Designing an antibody Fv against a Sporosarcina replication protein

This site on the replication protein of an unclassified Sporosarcina mixes acidic, basic and hydrophobic side chains across strands, helices and a short loop. A binder must cover the greasy surfaces without burying charges unpaired.

Target, possibly a single domain: MSILEKEPLQFDRALAAKIGFNESIVLQQLHALLLDSEDMEGQQWVCKSYNAWRVQFPFWSVDTIKRTIKKLEKAGYIHSKRVGQKEKWYSVNYETCTTEAITLLPVYSDEKN

Starting Fv: VH: EVQLVQSGAEVKKPGESLRISCKGSGYNFAIYAIEWVRQMPGKGLEWMGDILLYSGNANYSPSFQGHVTISADKSISTAYLQWSSLKASDTAMYYCARDDFSQPTFLHYWGQGTLVTVSS VL: DIVMTQTPLSLPVTPGEPASISCKSSQSLDDDDDGDDELTWYLQKPGQSPQLLIYWVSKRDSGVPDRFSGSGSGTDFTLKISRVEAEDVGVYYCQNYDEDSNTFGQGTKLEIK

This is the structural model for those sequences.
């Protein structure tokens, strides 16, 4: 018998109350992913399709992920840039986070994949 | 400055193979997608597909899926469009293009085009 | 696949007069995104590669004269030239480009009569 266990996703109650539960989960996960990411034009970026996001969040539909990401982008907490038809580059807007007194949780290495 | 330089014009017969190229310079080639656009003689623009070097993923328009192969070699900043067996209906101008990272989702940079003529 | 239908296909214009080009999509380009429709206009001058004119329906690219304007929403989009000049001749294309669709209109050939 094989047991595969993953560390639970973290969420910050204060952040969730401020920006929404789904949004807090995605923003925190993007922050974690940026620690091992590409530097482009002086910022850190990760590349993902929506289906790759579903690997991170298997309990959501693609439509839920799209709406969550678009809400974060519209509020100015993340940047995204389409590259090709299916993929986008994503980054956290740390300036807005600082301006709105948002503090992201530290990243634990066991969950960064 | 950003440049996309395509390989030269080709005259081919039906059934022959062909690979044309698009070489990028003046930017980090690996982090952008290269888009391929066909323009048949006297006709409009048709998006064929793209490739992102970072992921190695190619995507195709349904009209072109299975008819062409899009690939790249990031070590020489070059994308390719390839046919295993050309048809006369492949006679067209082929453009490569790239978005502008600061203003994505549109094709700001275009190669000069590669004319492919396929005739008996 | 979204079909983009342009009218007219041929547009002879007297220099100095206005021109208007319609682009209609087979499906609404509106969704729950940030409200910017992904509708782009290009000009292909004779013997040249296409060049970007307008993106996100109405935003002019750098260096594009302000006599060019774009408008529309949903399924109906319009490119207008307030005063046509000789340098404006060529074929105009609309494009919809998103994760599920990348299609051009048939083109509108603008000519000086």
């Amino acid at each position: 018998m094989s047991i595969l266990e993953k560390e639970p996703l973290q969420f910050d109650r204060a952040l969730a109350a401020k920006i929404g539960f789904n949004e807090s989960i995605v923003l925190q996960q993007l922050h974690a992913l940026l620690l091992d990411s590409e530097d482009m034009e002086g910022q850190q970026w990760v590349c993902k399709s929506y289906n790759a996001w579903r690997v991170q969040f298997p309990f959501w539909s693609v439509d839920t992920i799209k709406r969550t990401i678009k809400k974060l982008e519209k509020a100015g907490y993340i940047h995204s840039k389409r590259v090709g038809q299916k993929e986008k580059w994503y980054s956290v807007n740390y300036e807005t986070c600082t301006t709105e007194a948002i503090t992201l949780l530290p990243v634990y290495s066991d969950e960064k994949n | 400055e950003v440049q996309l330089v395509q390989s030269g014009a080709e005259v081919k017969k039906p059934g022959e193979s062909l690979r044309i190229s698009c070489k990028g310079s003046g930017y980090n080639f690996a982090i952008y997608a290269i888009e391929w656009v066909r323009q048949m003689p006297g006709k409009g623009l048709e998006w064929m597909g793209d490739i992102l070097l970072y992921s190695g993923n190619a995507n195709y328009s349904p009209s072109f899926q299975g008819h062409v192969t899009i690939s790249a070699d990031k070590s020489i900043s070059t994308a390719y469009l390839q046919w295993s067996s050309l048809k006369a209906s492949d006679t067209a101008m082929y453009y490569c293009a790239r978005d502008d990272f600061s203003q994505p989702t549109f094709l700001h940079y275009w190669g000069q085009g590669t004319l492919v003529t396929v005739s008996s | 696949d979204i079909v983009m239908t342009q009218t007219p296909l041929s547009l002879p214009v007297t220099p100095g007069e206005p021109a208007s080009i319609s682009c209609k999509s087979s499906q609404s380009l509106d969704d729950d995104d940030d409200g910017d429709d992904e509708l782009t206009w290009y000009l292909q001058k004779p013997g040249q590669s296409p060049q970007l004119l307008i993106y996100w329906v109405s935003k002019r690219d750098s260096g594009v004269p302000d006599r060019f304007s774009g408008s529309g929403s949903g399924t109906d989009f319009t490119l207008k030239i307030s005063r046509v000049e000789a340098e404006d001749v060529g074929v105009y294309y609309c494009q919809n480009y998103d994760e599920d669709s990348n299609t051009f209109g048939q083109g509108t050939k603008l000519e000086i009569k």

H: and L: mark heavy- and light-chain residues, numbered sequentially along each chain; unprefixed residues are the target's. Each design is compared with the template, the best design so far. All structures and outcomes reflect a computer model's view of the interface, not laboratory measurements.

1. Q: H:F101 in CDR-H3 lies against M40, E41, W45, K81 and W89; L:D98 grazes R82 and Q85; L:D34 has no steady partner. Is predicted binding diminished in H:F101D+L:D34L+L:D98Y? A: Yes, greatly. No reliable pose emerges. Placing a charge beside hydrophobic residues may contribute, but the mutations cannot be separated.

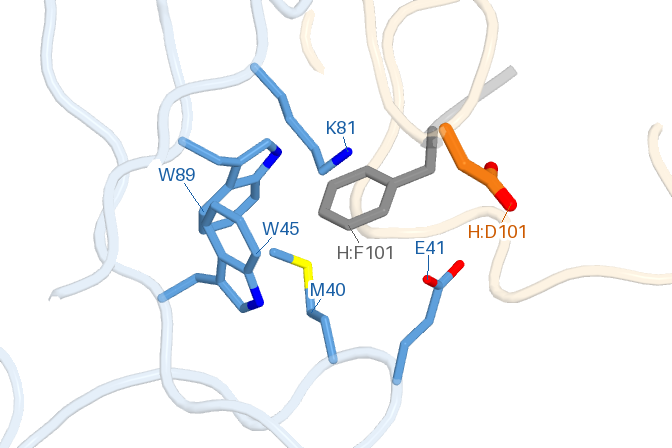
H:F101D overlaid on the earlier pose near M40, W45 and W89, with the old side chain gray, the new orange and target residues blue. These views use one predicted model apiece and draw its polar contacts as dashes; the description keeps to bonds found in a majority of the models.

2. Q: H:I31 contacts M40 and W89, and H:Y54 covers E38, C47 and W89. Should H:I31R+H:Y54D bind worse than the template? A: Yes, far worse by prediction, and the complex cannot be placed with confidence. Both mutations put charges beside W89, plausibly spoiling its hydrophobic cover.

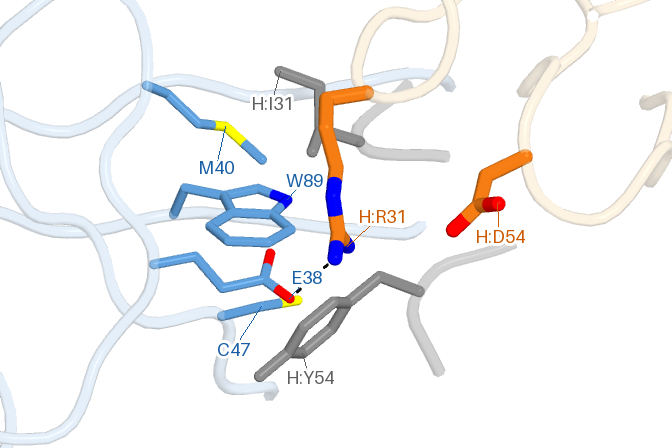
H:I31R and H:Y54D with E38, M40, C47 and W89.

3. Q: In CDR-H1, H:A30 has no lasting contact, while H:I31 meets M40 and W89. Does H:A30R+H:I31F gain or lose affinity? A: It gains predicted affinity and becomes the template. H:R30 forms a salt bridge with E38, and H:F31 adds E38 to its neighbors, keeping the backbone hydrogen bond to W89. Together these apparently outweigh the lost L:D31–K70 salt bridge and some lost H:F101 contacts.

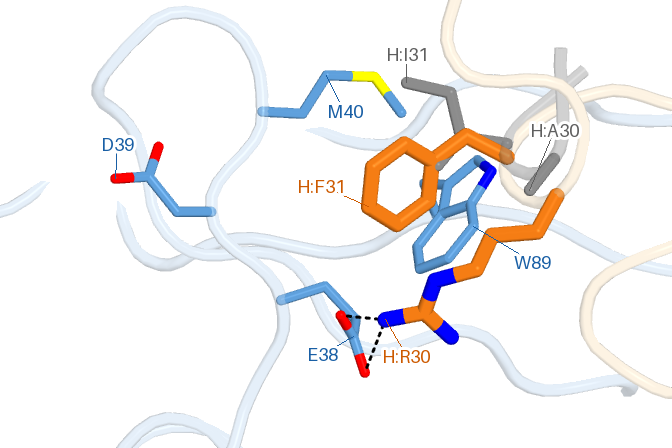
H:I31F and H:A30R with E38, D39, M40 and W89.

4. Q: H:L52 in CDR-H2 rests on V83 and E87, and H:F101 on M40, W45, K81 and W89. Does H:L52R+H:F101E render the binder less effective? A: Yes, much less in the model, which finds no dependable arrangement. Arginine may be too long for the space beside V83, though either mutation could be responsible.

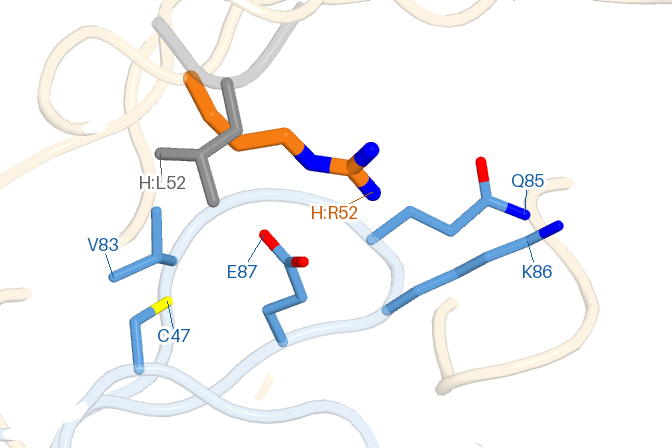
H:L52R with V83, Q85, K86 and E87.

5. Q: H:L52 contacts V83 and E87; H:T105 only brushes R82, and L:D98 brushes R82 and Q85. How does H:L52T+H:T105S+L:D98T stack up against the template? A: Ahead in predicted binding, so it takes over. H:T52 keeps both neighbors and hydrogen-bonds to E87, while H:S105 remains peripheral. L:T98 gains a backbone hydrogen bond to Q85, and H:N59 also bonds to Q85. Better polar pairing around this loop is the likely benefit.

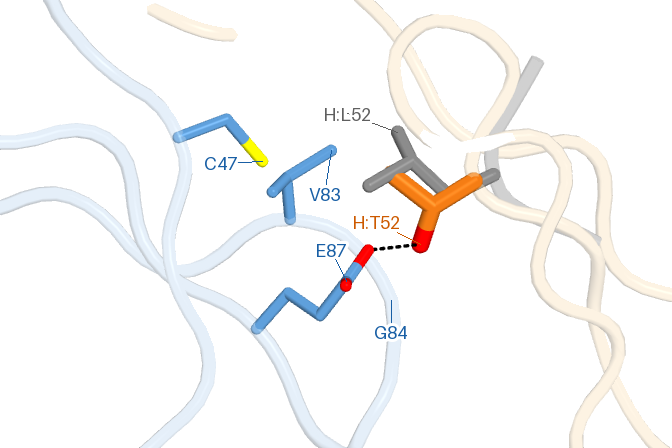
H:L52T with C47, V83, G84 and E87.

6. Q: H:G56 has no regular partner, and H:S105 skims R82. Is predicted binding diminished in H:G56S+H:S105Y? A: No, it is about the same, and the template stays. H:S56 finds no partner either. H:Y105 leans on R82, but L:Y97 loses a backbone hydrogen bond to that residue, perhaps cancelling any gain.

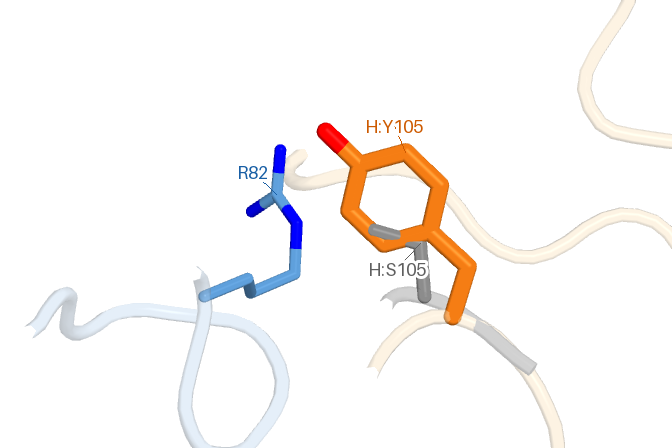
H:S105Y beside R82.

7. Q: H:R30 pairs with E38, H:A33 sits against V83, and L:D34 grazes R82. Should we expect H:R30T+H:A33M+L:D34Q to bind worse? A: Yes, it is predicted to be far worse, without a trustworthy pose. Threonine cannot form the salt bridge, and methionine may crowd V83; neither effect is isolated.

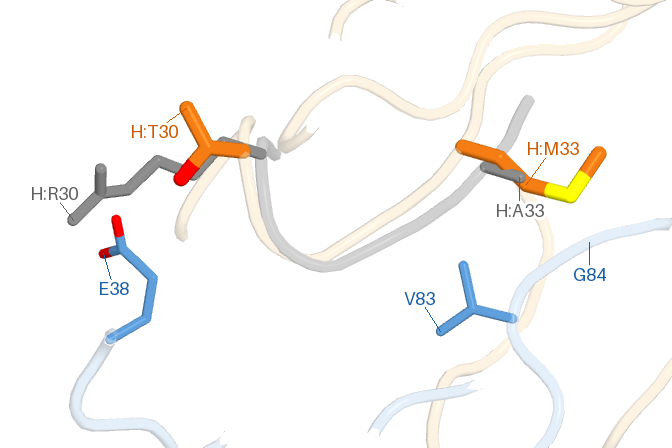
H:A33M and H:R30T with E38, V83 and G84.

8. Q: H:F31 covers E38, M40 and W89; H:D50 touches G84 and hydrogen-bonds to the Q85 backbone; H:T52 bonds to E87. Does H:F31Y+H:D50N+H:T52I gain or lose affinity? A: It loses predicted affinity. H:Y31 adds a hydrogen bond to E38, but H:N50 scarcely reaches the loop, H:I52 keeps only packing contacts, and H:N59 loses its hold on Q85 and K86. The weakened grip on the loop probably dominates.

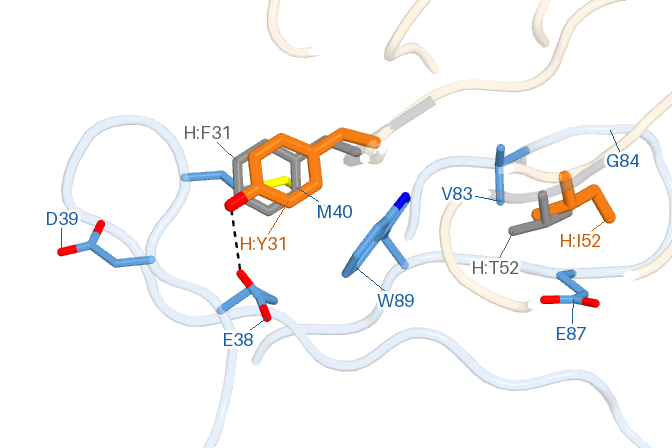
H:F31Y and H:T52I with E38, M40, V83, E87 and W89.

9. Q: H:D50 holds the Q85 backbone, H:F101 spans M40, W45, K81 and W89, and L:S101 skirts Q85. Does H:D50T+H:F101D+L:S101N make a less effective binder? A: Yes, its computed binding is weaker. H:T50 touches G84 without the Q85 bond, H:D101 trades hydrophobic contacts for a K81 salt bridge, and L:N101 stays marginal. As in design 8, replacing H:D50 accompanies a loss, suggesting that its hydrogen bond matters.

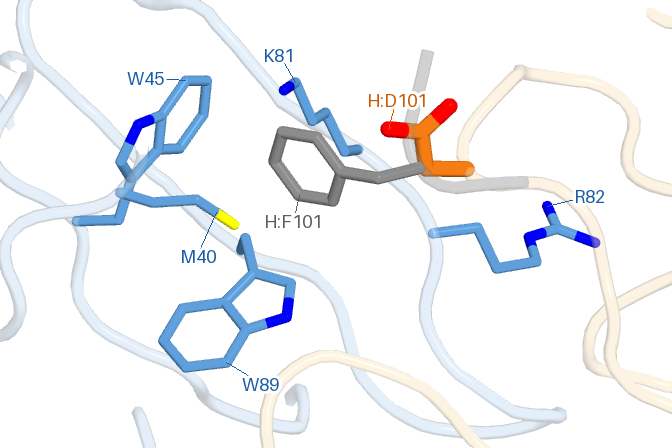
H:F101D with M40, W45, K81, R82 and W89.

10. Q: H:F31 and H:F101 both contact M40 and W89; L:E99 in CDR-L3 meets Y50, K66 and the nearby K86. How does H:F31V+H:F101D+L:E99D compare with the template? A: Roughly level in predicted binding, so it is not adopted. H:V31 retains M40 and W89, and L:D99 keeps the K66 salt bridge and the backbone bond to K86. H:D101 rests on K81 and makes a backbone-to-backbone bond with R82, while H:Q103 bonds to K88, perhaps compensating for lost packing. H:F101D alone therefore seems unlikely to explain design 1.

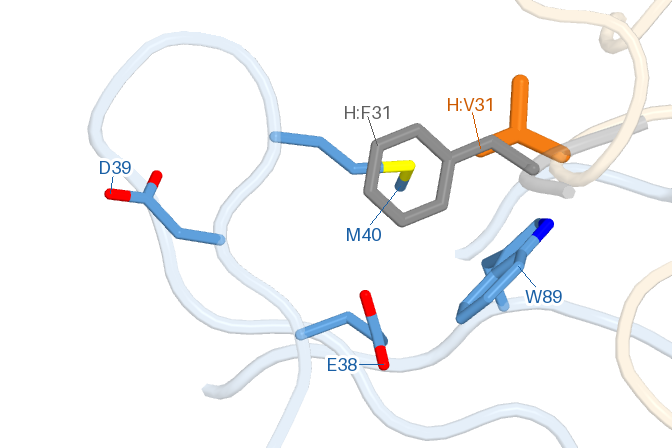
H:F31V with E38, D39, M40 and W89.

11. Q: H:S105 hardly reaches R82, while L:E99 touches Y50, pairs with K66 and bonds through its backbone to K86. Is binding diminished in H:S105W+L:E99T? A: No, modelled binding is essentially undiminished, and the template stands. H:W105 lies against R82. L:T99 gives up Y50 and K66 but hydrogen-bonds to R82 and keeps the K86 bond. The K66 salt bridge appears replaceable.

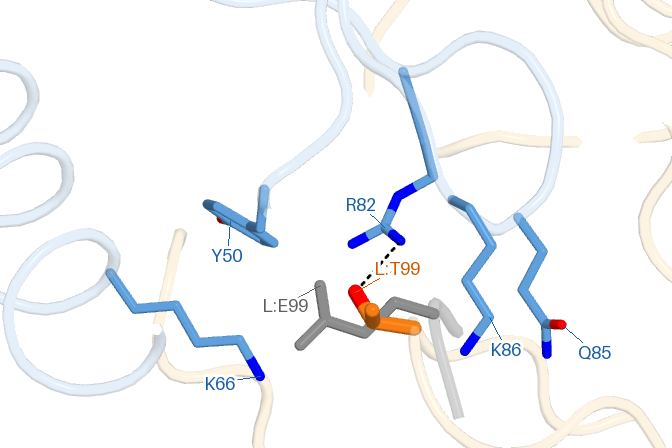
L:E99T with Y50, K66, R82, Q85 and K86.

12. Q: H:T52 contacts V83 and hydrogen-bonds to E87, and H:S105 sits at the edge of R82. Should H:T52N+H:S105T bind worse? A: No, it is expected to bind better and becomes the template. H:N52 preserves threonine's contacts, H:T105 settles against R82, and L:D100 gains a salt bridge with K86. These gains may help, but H:N59 and L:Y97 lose hydrogen bonds, so the contacts do not fully explain the improvement.

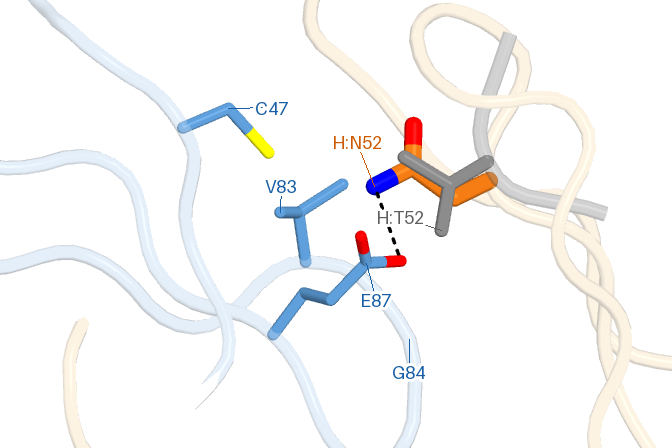
H:T52N with C47, V83, G84 and E87.

13. Q: H:S55 hydrogen-bonds to E87, L:T98 bonds through its backbone to Q85, and L:N102 grazes Q85. Does H:S55Q+L:T98S+L:N102R gain or lose affinity? A: It suffers a large predicted loss. H:Q55 leaves E87 for C47, and L:S98 drops the Q85 bond. L:R102 engages G84 and Q85 but brings its positive charge close to R82. Repulsion and the lost bonds probably both contribute.

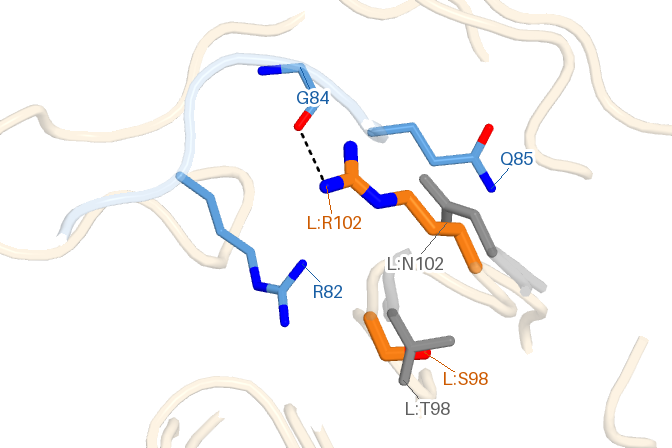
L:N102R and L:T98S with R82, G84 and Q85.

14. Q: H:A33 and H:N52 both touch V83, H:N52 also bonds to E87, and H:F101 covers M40, W45, K81 and W89. Does H:A33L+H:N52W+H:F101Y render the binder less effective? A: Yes, far less by prediction. The pose shifts: H:L33 reaches K81, H:W52 leaves E87 for W45, K81 and W89, and H:Y101 moves toward Q43 and H79. H:F31 loses E38 and M40. Added bulk around V83 plausibly displaces the binder.

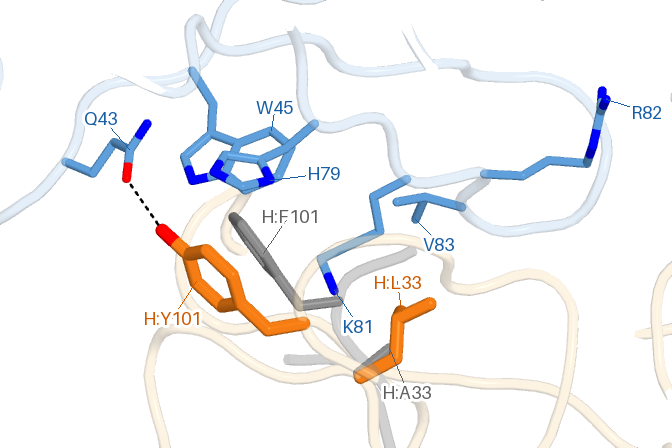
H:F101Y and H:A33L near Q43, W45, H79, K81 and V83, with the old binder overlaid on the new pose.

15. Q: H:T105 rests against R82, and L:Y97 against Q85. How does H:T105A+L:Y97W stack up? A: About even in computed binding, leaving the template unchanged. H:A105 still touches R82, and L:W97 switches from Q85 to R82, apparently an even trade.

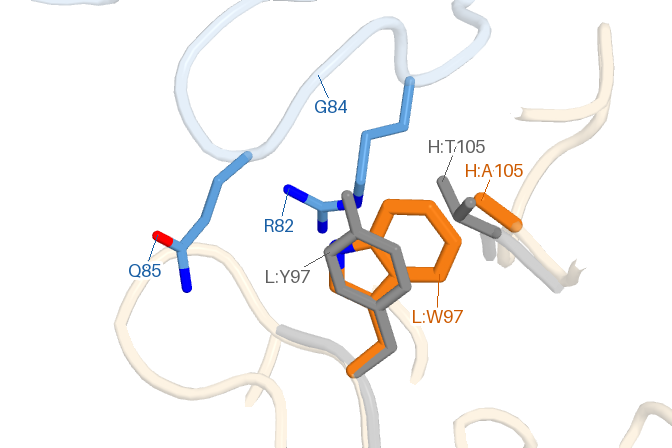
L:Y97W and H:T105A with R82, G84 and Q85.

Design 12 is the best overall, with a confidently modelled interface and predicted binding far better than the start. Its net mutations are H:A30R+H:I31F+H:L52N+L:D98T.

Final Fv: VH: EVQLVQSGAEVKKPGESLRISCKGSGYNFRFYAIEWVRQMPGKGLEWMGDINLYSGNANYSPSFQGHVTISADKSISTAYLQWSSLKASDTAMYYCARDDFSQPTFLHYWGQGTLVTVSS VL: DIVMTQTPLSLPVTPGEPASISCKSSQSLDDDDDGDDELTWYLQKPGQSPQLLIYWVSKRDSGVPDRFSGSGSGTDFTLKISRVEAEDVGVYYCQNYTEDSNTFGQGTKLEIK

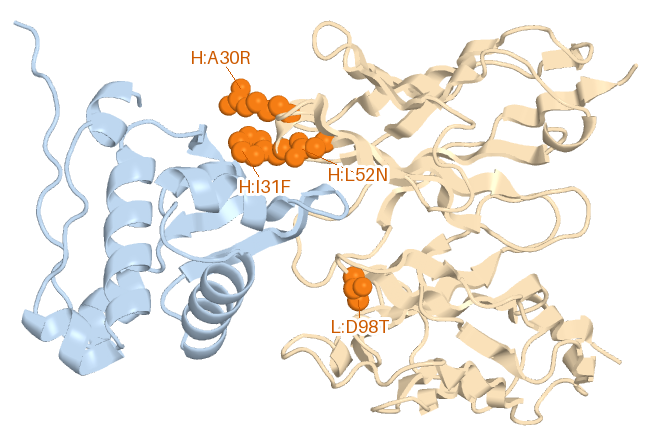
The final complex, target pale blue and binder pale orange, with side chains that differ from the start as orange spheres.

What does this target want? The predictions favor hydrophobic cover for M40 and W89 from H:F31 and for W89 from H:Y54, with a positive H:R30 beside E38. H:F101 extends that cover to W45, although one combination tolerates aspartate there. From V83 to E87, they favor small or polar partners: alanine at H:33, aspartate at H:50 for the Q85 backbone, and compact hydrogen-bond donors at H:52 and H:55 for E87. L:T98 holds Q85, and acidic CDR-L3 residues meet K66 and K86. H:105 accepts many sizes, and L:99 need not be charged.

The predictions disfavor bulk at H:33 or H:52, charges at H:31 and H:54, replacing H:D50, and positive charge near R82. Because every design combines mutations, these preferences remain inferences.